# Mutating a nanobody against an EexN family lipoprotein

The target was an EexN family lipoprotein from uncultured Campylobacter sp.

Target sequence: MKNPKMFLWGGVLAALLVGCGDDTEVKTKEYYDIHLNEAKEVYAKCDFNTLKDGSNSYKNCVNAKEIVEFYADQEKMLGSAIVKRQRAERGLKD

Starting nanobody, numbered sequentially along the chain: QVQLQESGGGLVQPGGSLRLSCAASGFTLSSYQTSWVRQAPGEGREWVSDITGDDGLTFYADSVKGRFTIARDNVKNTLYLLMDSLKSDDTAVYYCARFGGYSDRGSGGLFHWGQGTQVTVSS

All structures and effects on binding came from a model's predictions, and none was measured.

## 1. F99T and Y102V

Two CDR3 aromatics were shortened together. F99 had rested against target Q74, L78 and Q86, while Y102 lay among target K29, D33, E66, I67 and F70, hydrogen bonding to E66 and, through a backbone contact, Y71. The pair was predicted to weaken binding and was dropped. The model could not place the variant reliably; small branched side chains probably could not fill the space the rings left.

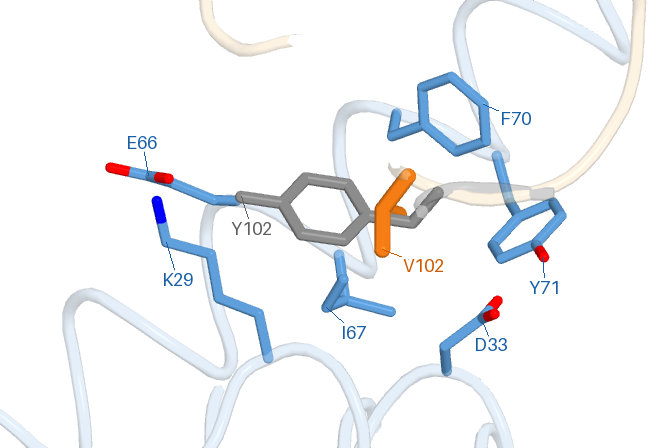
Y102V, with the old side chain gray, the new one orange, and target K29, D33, E66, I67, F70 and Y71 blue. These views use one predicted model apiece and draw its polar contacts as dashes; a bond that most other predictions lack is treated as absent in the text.

## 2. Y102H and S103K

Here Y102, with its hydrogen bond to target E66, became histidine, and S103, which only grazed target D33, became lysine. The variant underperformed the starting design in silico. No dependable binding mode emerged, and any attraction between lysine and D33 was apparently insufficient.

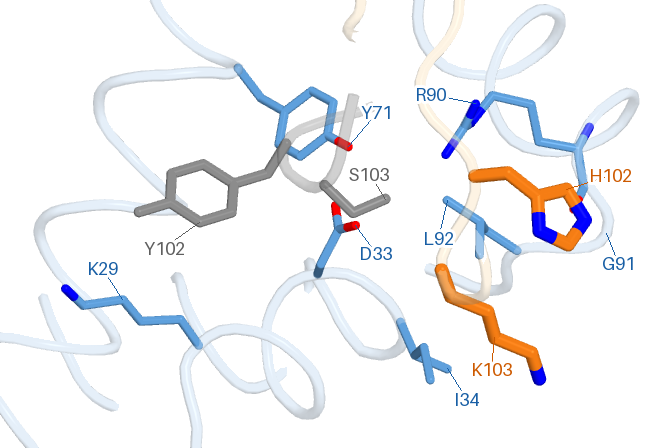
Y102H and S103K overlaid on the earlier pose, near target residues including K29, D33, Y71 and R90.

## 3. Y32F

This mutation removed the hydroxyl from Y32, a CDR1 residue without a persistent target contact. Predicted binding was essentially unchanged, so the starting design stayed. F32 made no lasting contact either, suggesting that the hydroxyl mattered little.

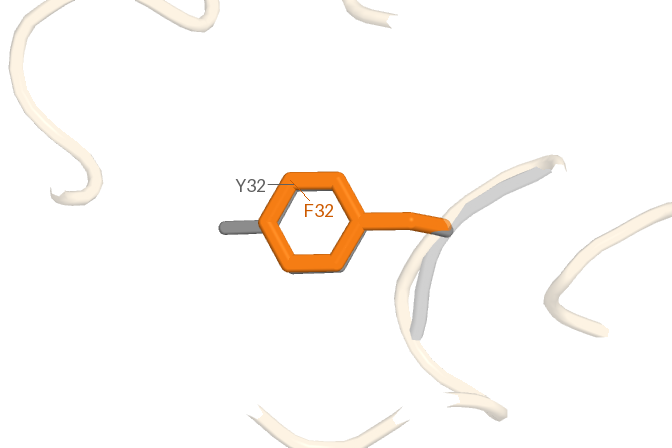
Y32F, with the old binder overlaid on the new pose and no target residue close enough to draw.

## 4. Q33R

Binder Q33, which leaned on target Q86 from CDR1, became arginine. By the model, this variant was less likely to bind. Its placement was uncertain, so contacts offered no explanation. Target E89 might have welcomed a positive charge, but R85 and R90 on the same helix may have repelled it.

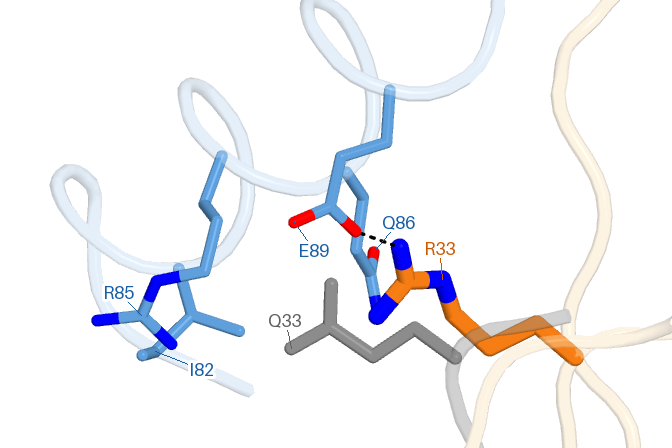
Q33R beside target I82, R85, Q86 and E89.

## 5. Q33F and G100P

The same glutamine next to target Q86 became phenylalanine, while CDR3 G100, which had a backbone hydrogen bond to target Q74, became proline. Together they were predicted to stabilize the complex, giving the best design so far.

F33 lay against target E89 and R90, and P100 kept the Q74 bond. Binder F99 gained a backbone hydrogen bond to R90, and Y102 added packing against target Y71. The phenyl ring may have suited the aliphatic stems of the charged residues, and proline may have stiffened the loop, but their contributions could not be separated.

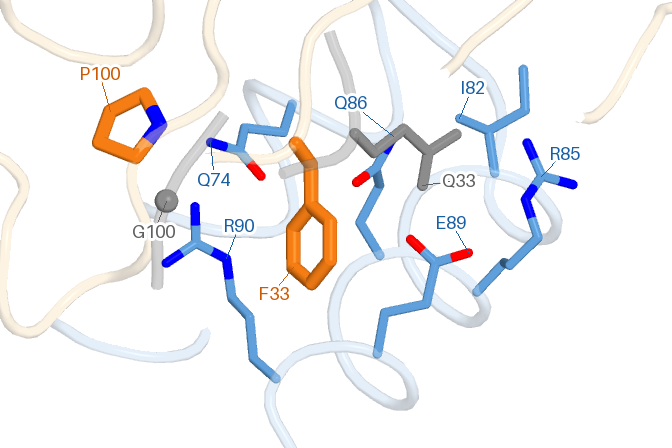
Q33F and G100P with target Q74, I82, R85, Q86, E89 and R90.

## 6. S103E and D104F

In CDR3, S103, at the edge of target D33, became glutamate, and D104, salt-bridged to target R90, became phenylalanine. Binding was predicted to weaken sharply, and neither mutation was kept. There was no trustworthy pose, but removing a salt bridge while putting an acid beside D33 plausibly spoiled the charge match.

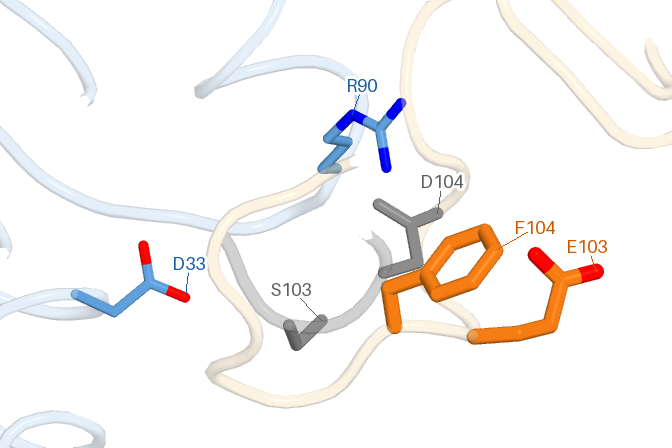
S103E and D104F overlaid on the earlier pose, with target D33 and R90.

## 7. P100T and S103N

Threonine replaced binder P100, the backbone partner of target Q74, and asparagine replaced S103 near target D33. This pair badly underperformed the best design so far in silico. The model found no convincing arrangement. Losing proline's constraint was one possible cause, though the asparagine could also have contributed.

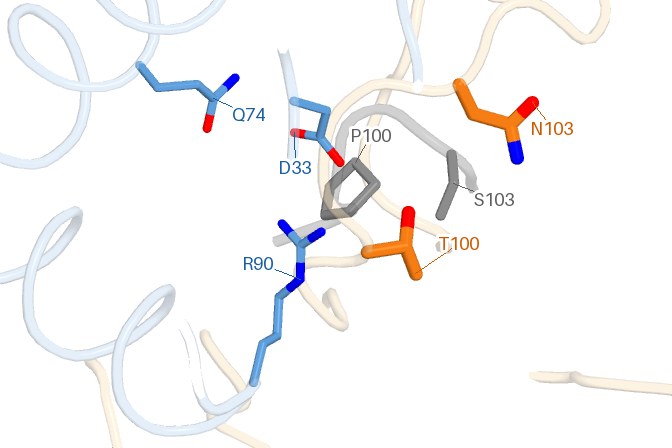
P100T and S103N near target D33, Q74 and R90.

## 8. F99L

Binder F99, by now against target L78 and Q86 with a backbone hydrogen bond to R90, was changed alone to leucine. The mutation was predicted to destabilize the complex. The pose became uncertain, which suggested that hydrophobicity was not enough and that the ring's size or flatness mattered.

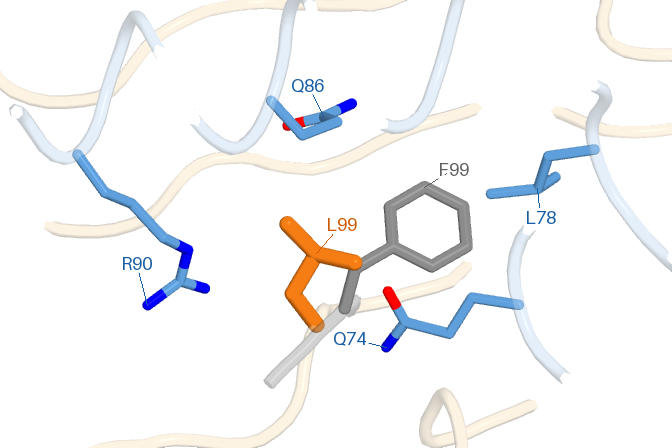
F99L overlaid on the earlier pose, among target Q74, L78, Q86 and R90.

## 9. R105G and L110P

Glycine replaced CDR3 R105, which paired with target E66 and touched F70. Proline replaced L110, which met target F70, D73 and Q74 and made a backbone hydrogen bond to Q74. The model judged the result less likely to bind and could not settle its position. The lost charge pair or proline's restricted backbone could each have been responsible.

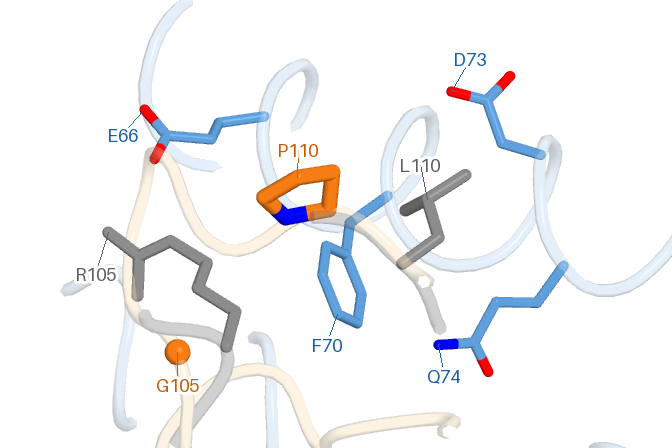
R105G and L110P with target E66, F70, D73 and Q74.

## 10. Y102H

Histidine was now tried alone at binder Y102, which nestled among target K29, D33, E66, I67, F70 and Y71. A large loss of binding was predicted. No reliable pose remained; the smaller, more polar ring probably could not both fill this site and reach E66 as the tyrosine had.

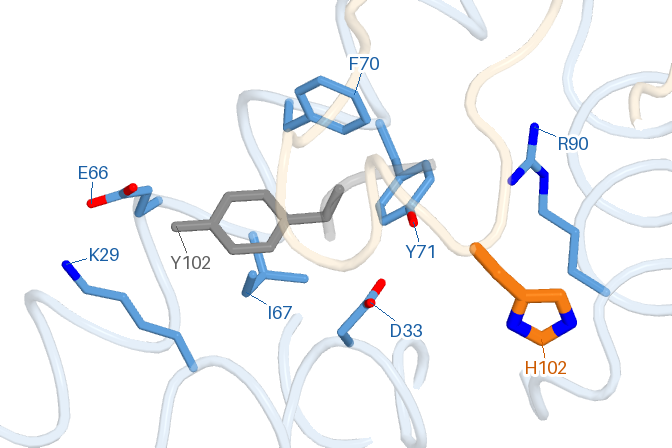
Y102H overlaid on the earlier pose, amid target residues including K29, D33, E66, I67, F70 and Y71.

## 11. P100L

Binder P100, with its backbone hydrogen bond to target Q74, became leucine. In silico, the variant underperformed the best design so far. The Q74 bond survived, and binder G53 gained a backbone hydrogen bond to target E89. However, binder F33, W47 and D50 lost interactions with target R90, R85 and Q86, respectively. Proline therefore seemed to help by holding a loop shape that supported contacts elsewhere.

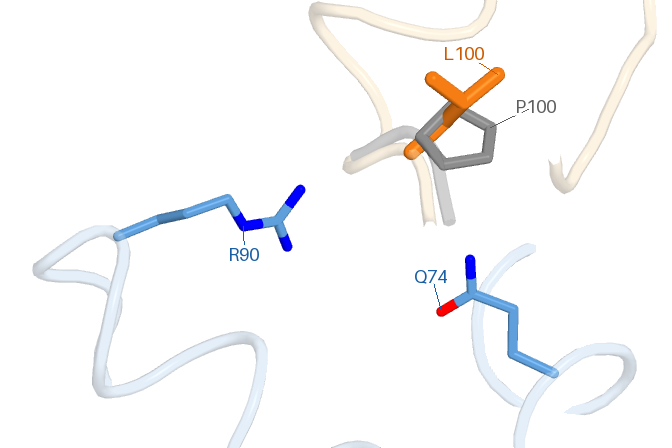
P100L near target Q74 and R90.

## 12. F33W and S35G

In CDR1, F33, lying against target E89 and R90, grew to tryptophan, while S35, which brushed target Q86, became glycine. The computed effect was a less stable complex.

W33 touched Q86 and E89 but not R90, and G35 had no regular partner. Binder W113 reached target M77, and a close approach between binder D50 and E89 disappeared. Against that, binder W47 left target R85, and Y102 lost its backbone bond to target Y71. The bulkier ring or the more flexible glycine may have shifted the fit.

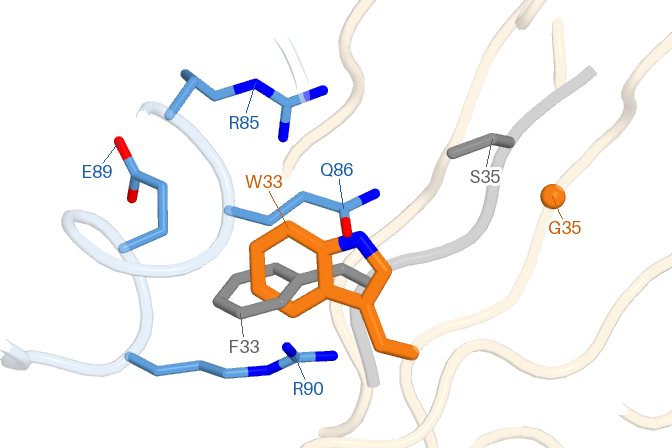
F33W and S35G beside target R85, Q86, E89 and R90.

## 13. D55R

This step reversed the charge of D55, a CDR2 residue with no consistent target contact. It was predicted to strengthen binding greatly and became the best design so far.

R55 had no steady partner in this structure either. Elsewhere, binder W113 gained contact with target M77, and the like charges of binder D50 and target E89 no longer sat close. Direct contacts did not explain so large a gain, but a less acidic CDR2 plausibly suited the surface around E89.

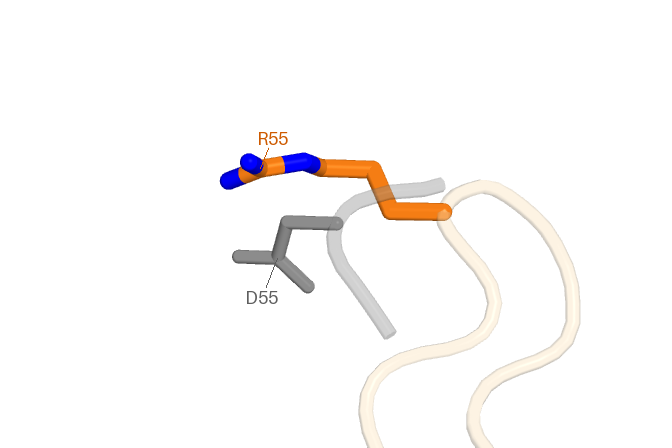
D55R, with no target residue close enough to draw.

## 14. P100M and L110Y

Methionine replaced binder P100 at target Q74, and tyrosine replaced L110, which now touched only target D73. By the model, binding became far less likely, and both were discarded. With no secure pose, the cause remained open: a loosened loop, crowding by tyrosine, or both.

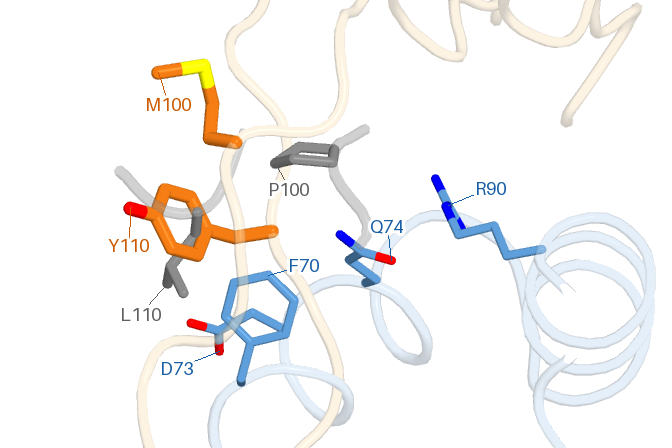
P100M and L110Y overlaid on the earlier pose, with target F70, D73, Q74 and R90.

## 15. L110A

Binder L110, still against target D73, was trimmed to alanine. This variant outperformed the best design so far in silico and replaced it. A110 settled against target F70 and made a backbone hydrogen bond to Q74, while binder R105 regained its salt bridge with target E66. The smaller side chain probably let the loop sit closer to the helix.

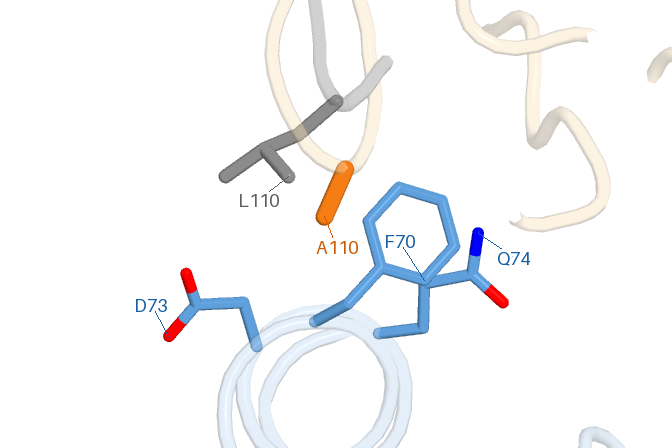
L110A beside target F70, D73 and Q74.

## 16. R105V and F111D

Binder R105, engaged with target E66 and F70, became valine, and F111, which covered target D73 and M77, became aspartate. Severe destabilization of the complex was predicted, and the pair was rejected. The binder could not be positioned reliably. Valine could not keep the salt bridge, and aspartate likely traded hydrophobic packing for repulsion from D73.

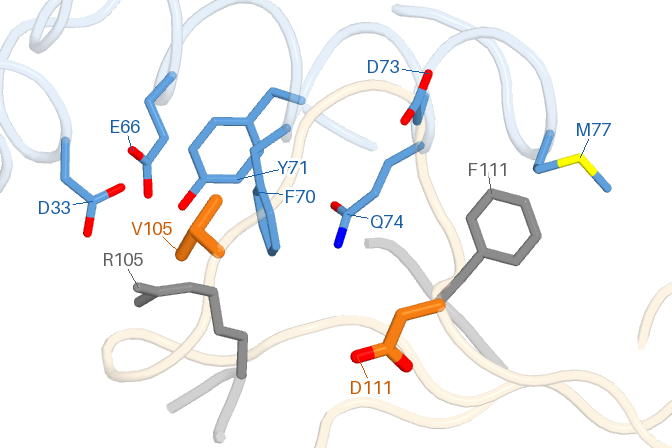
R105V and F111D overlaid on the earlier pose, near target residues including E66, F70, D73 and M77.

## The final design and what the target wants

The best design overall carried Q33F, D55R, G100P and L110A. It far outperformed the start in silico, with a confidently modelled interface in which binder R55 now formed a salt bridge with target E89 and a hydrogen bond to its backbone.

Final sequence: QVQLQESGGGLVQPGGSLRLSCAASGFTLSSYFTSWVRQAPGEGREWVSDITGDRGLTFYADSVKGRFTIARDNVKNTLYLLMDSLKSDDTAVYYCARFPGYSDRGSGGAFHWGQGTQVTVSS

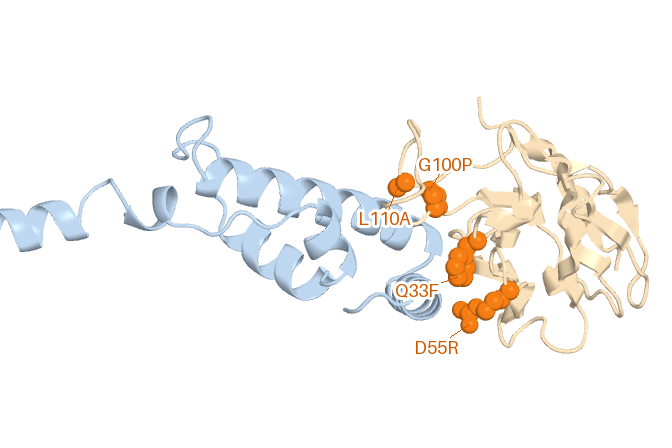
The final complex, with the target pale blue, the binder pale orange and the mutated side chains as orange spheres.

The predictions favored an interface built on CDR3 aromatics: tyrosine at 102 for the site around target E66, F70 and Y71, and phenylalanine at 99 against Q74, M77 and L78. They preferred proline at 100 and a small alanine at 110 over leucine at either. Binder R105 paired with target E66 and F111 covered M77, although these, like D104, were only mutated in pairs.

Along the target's R85 to R90 stretch, the favored design offered phenylalanine at 33, arginine at 55 and a salt bridge from D50 to R85. Binder F59 and framework R45, W47 and W113 added packing that was never tested by mutation.

The predictions argued against shrinking the rings at binder 99 and 102, placing arginine at 33, or replacing P100, and against combinations that removed CDR3 salt bridges or put acids near target D33 and D73.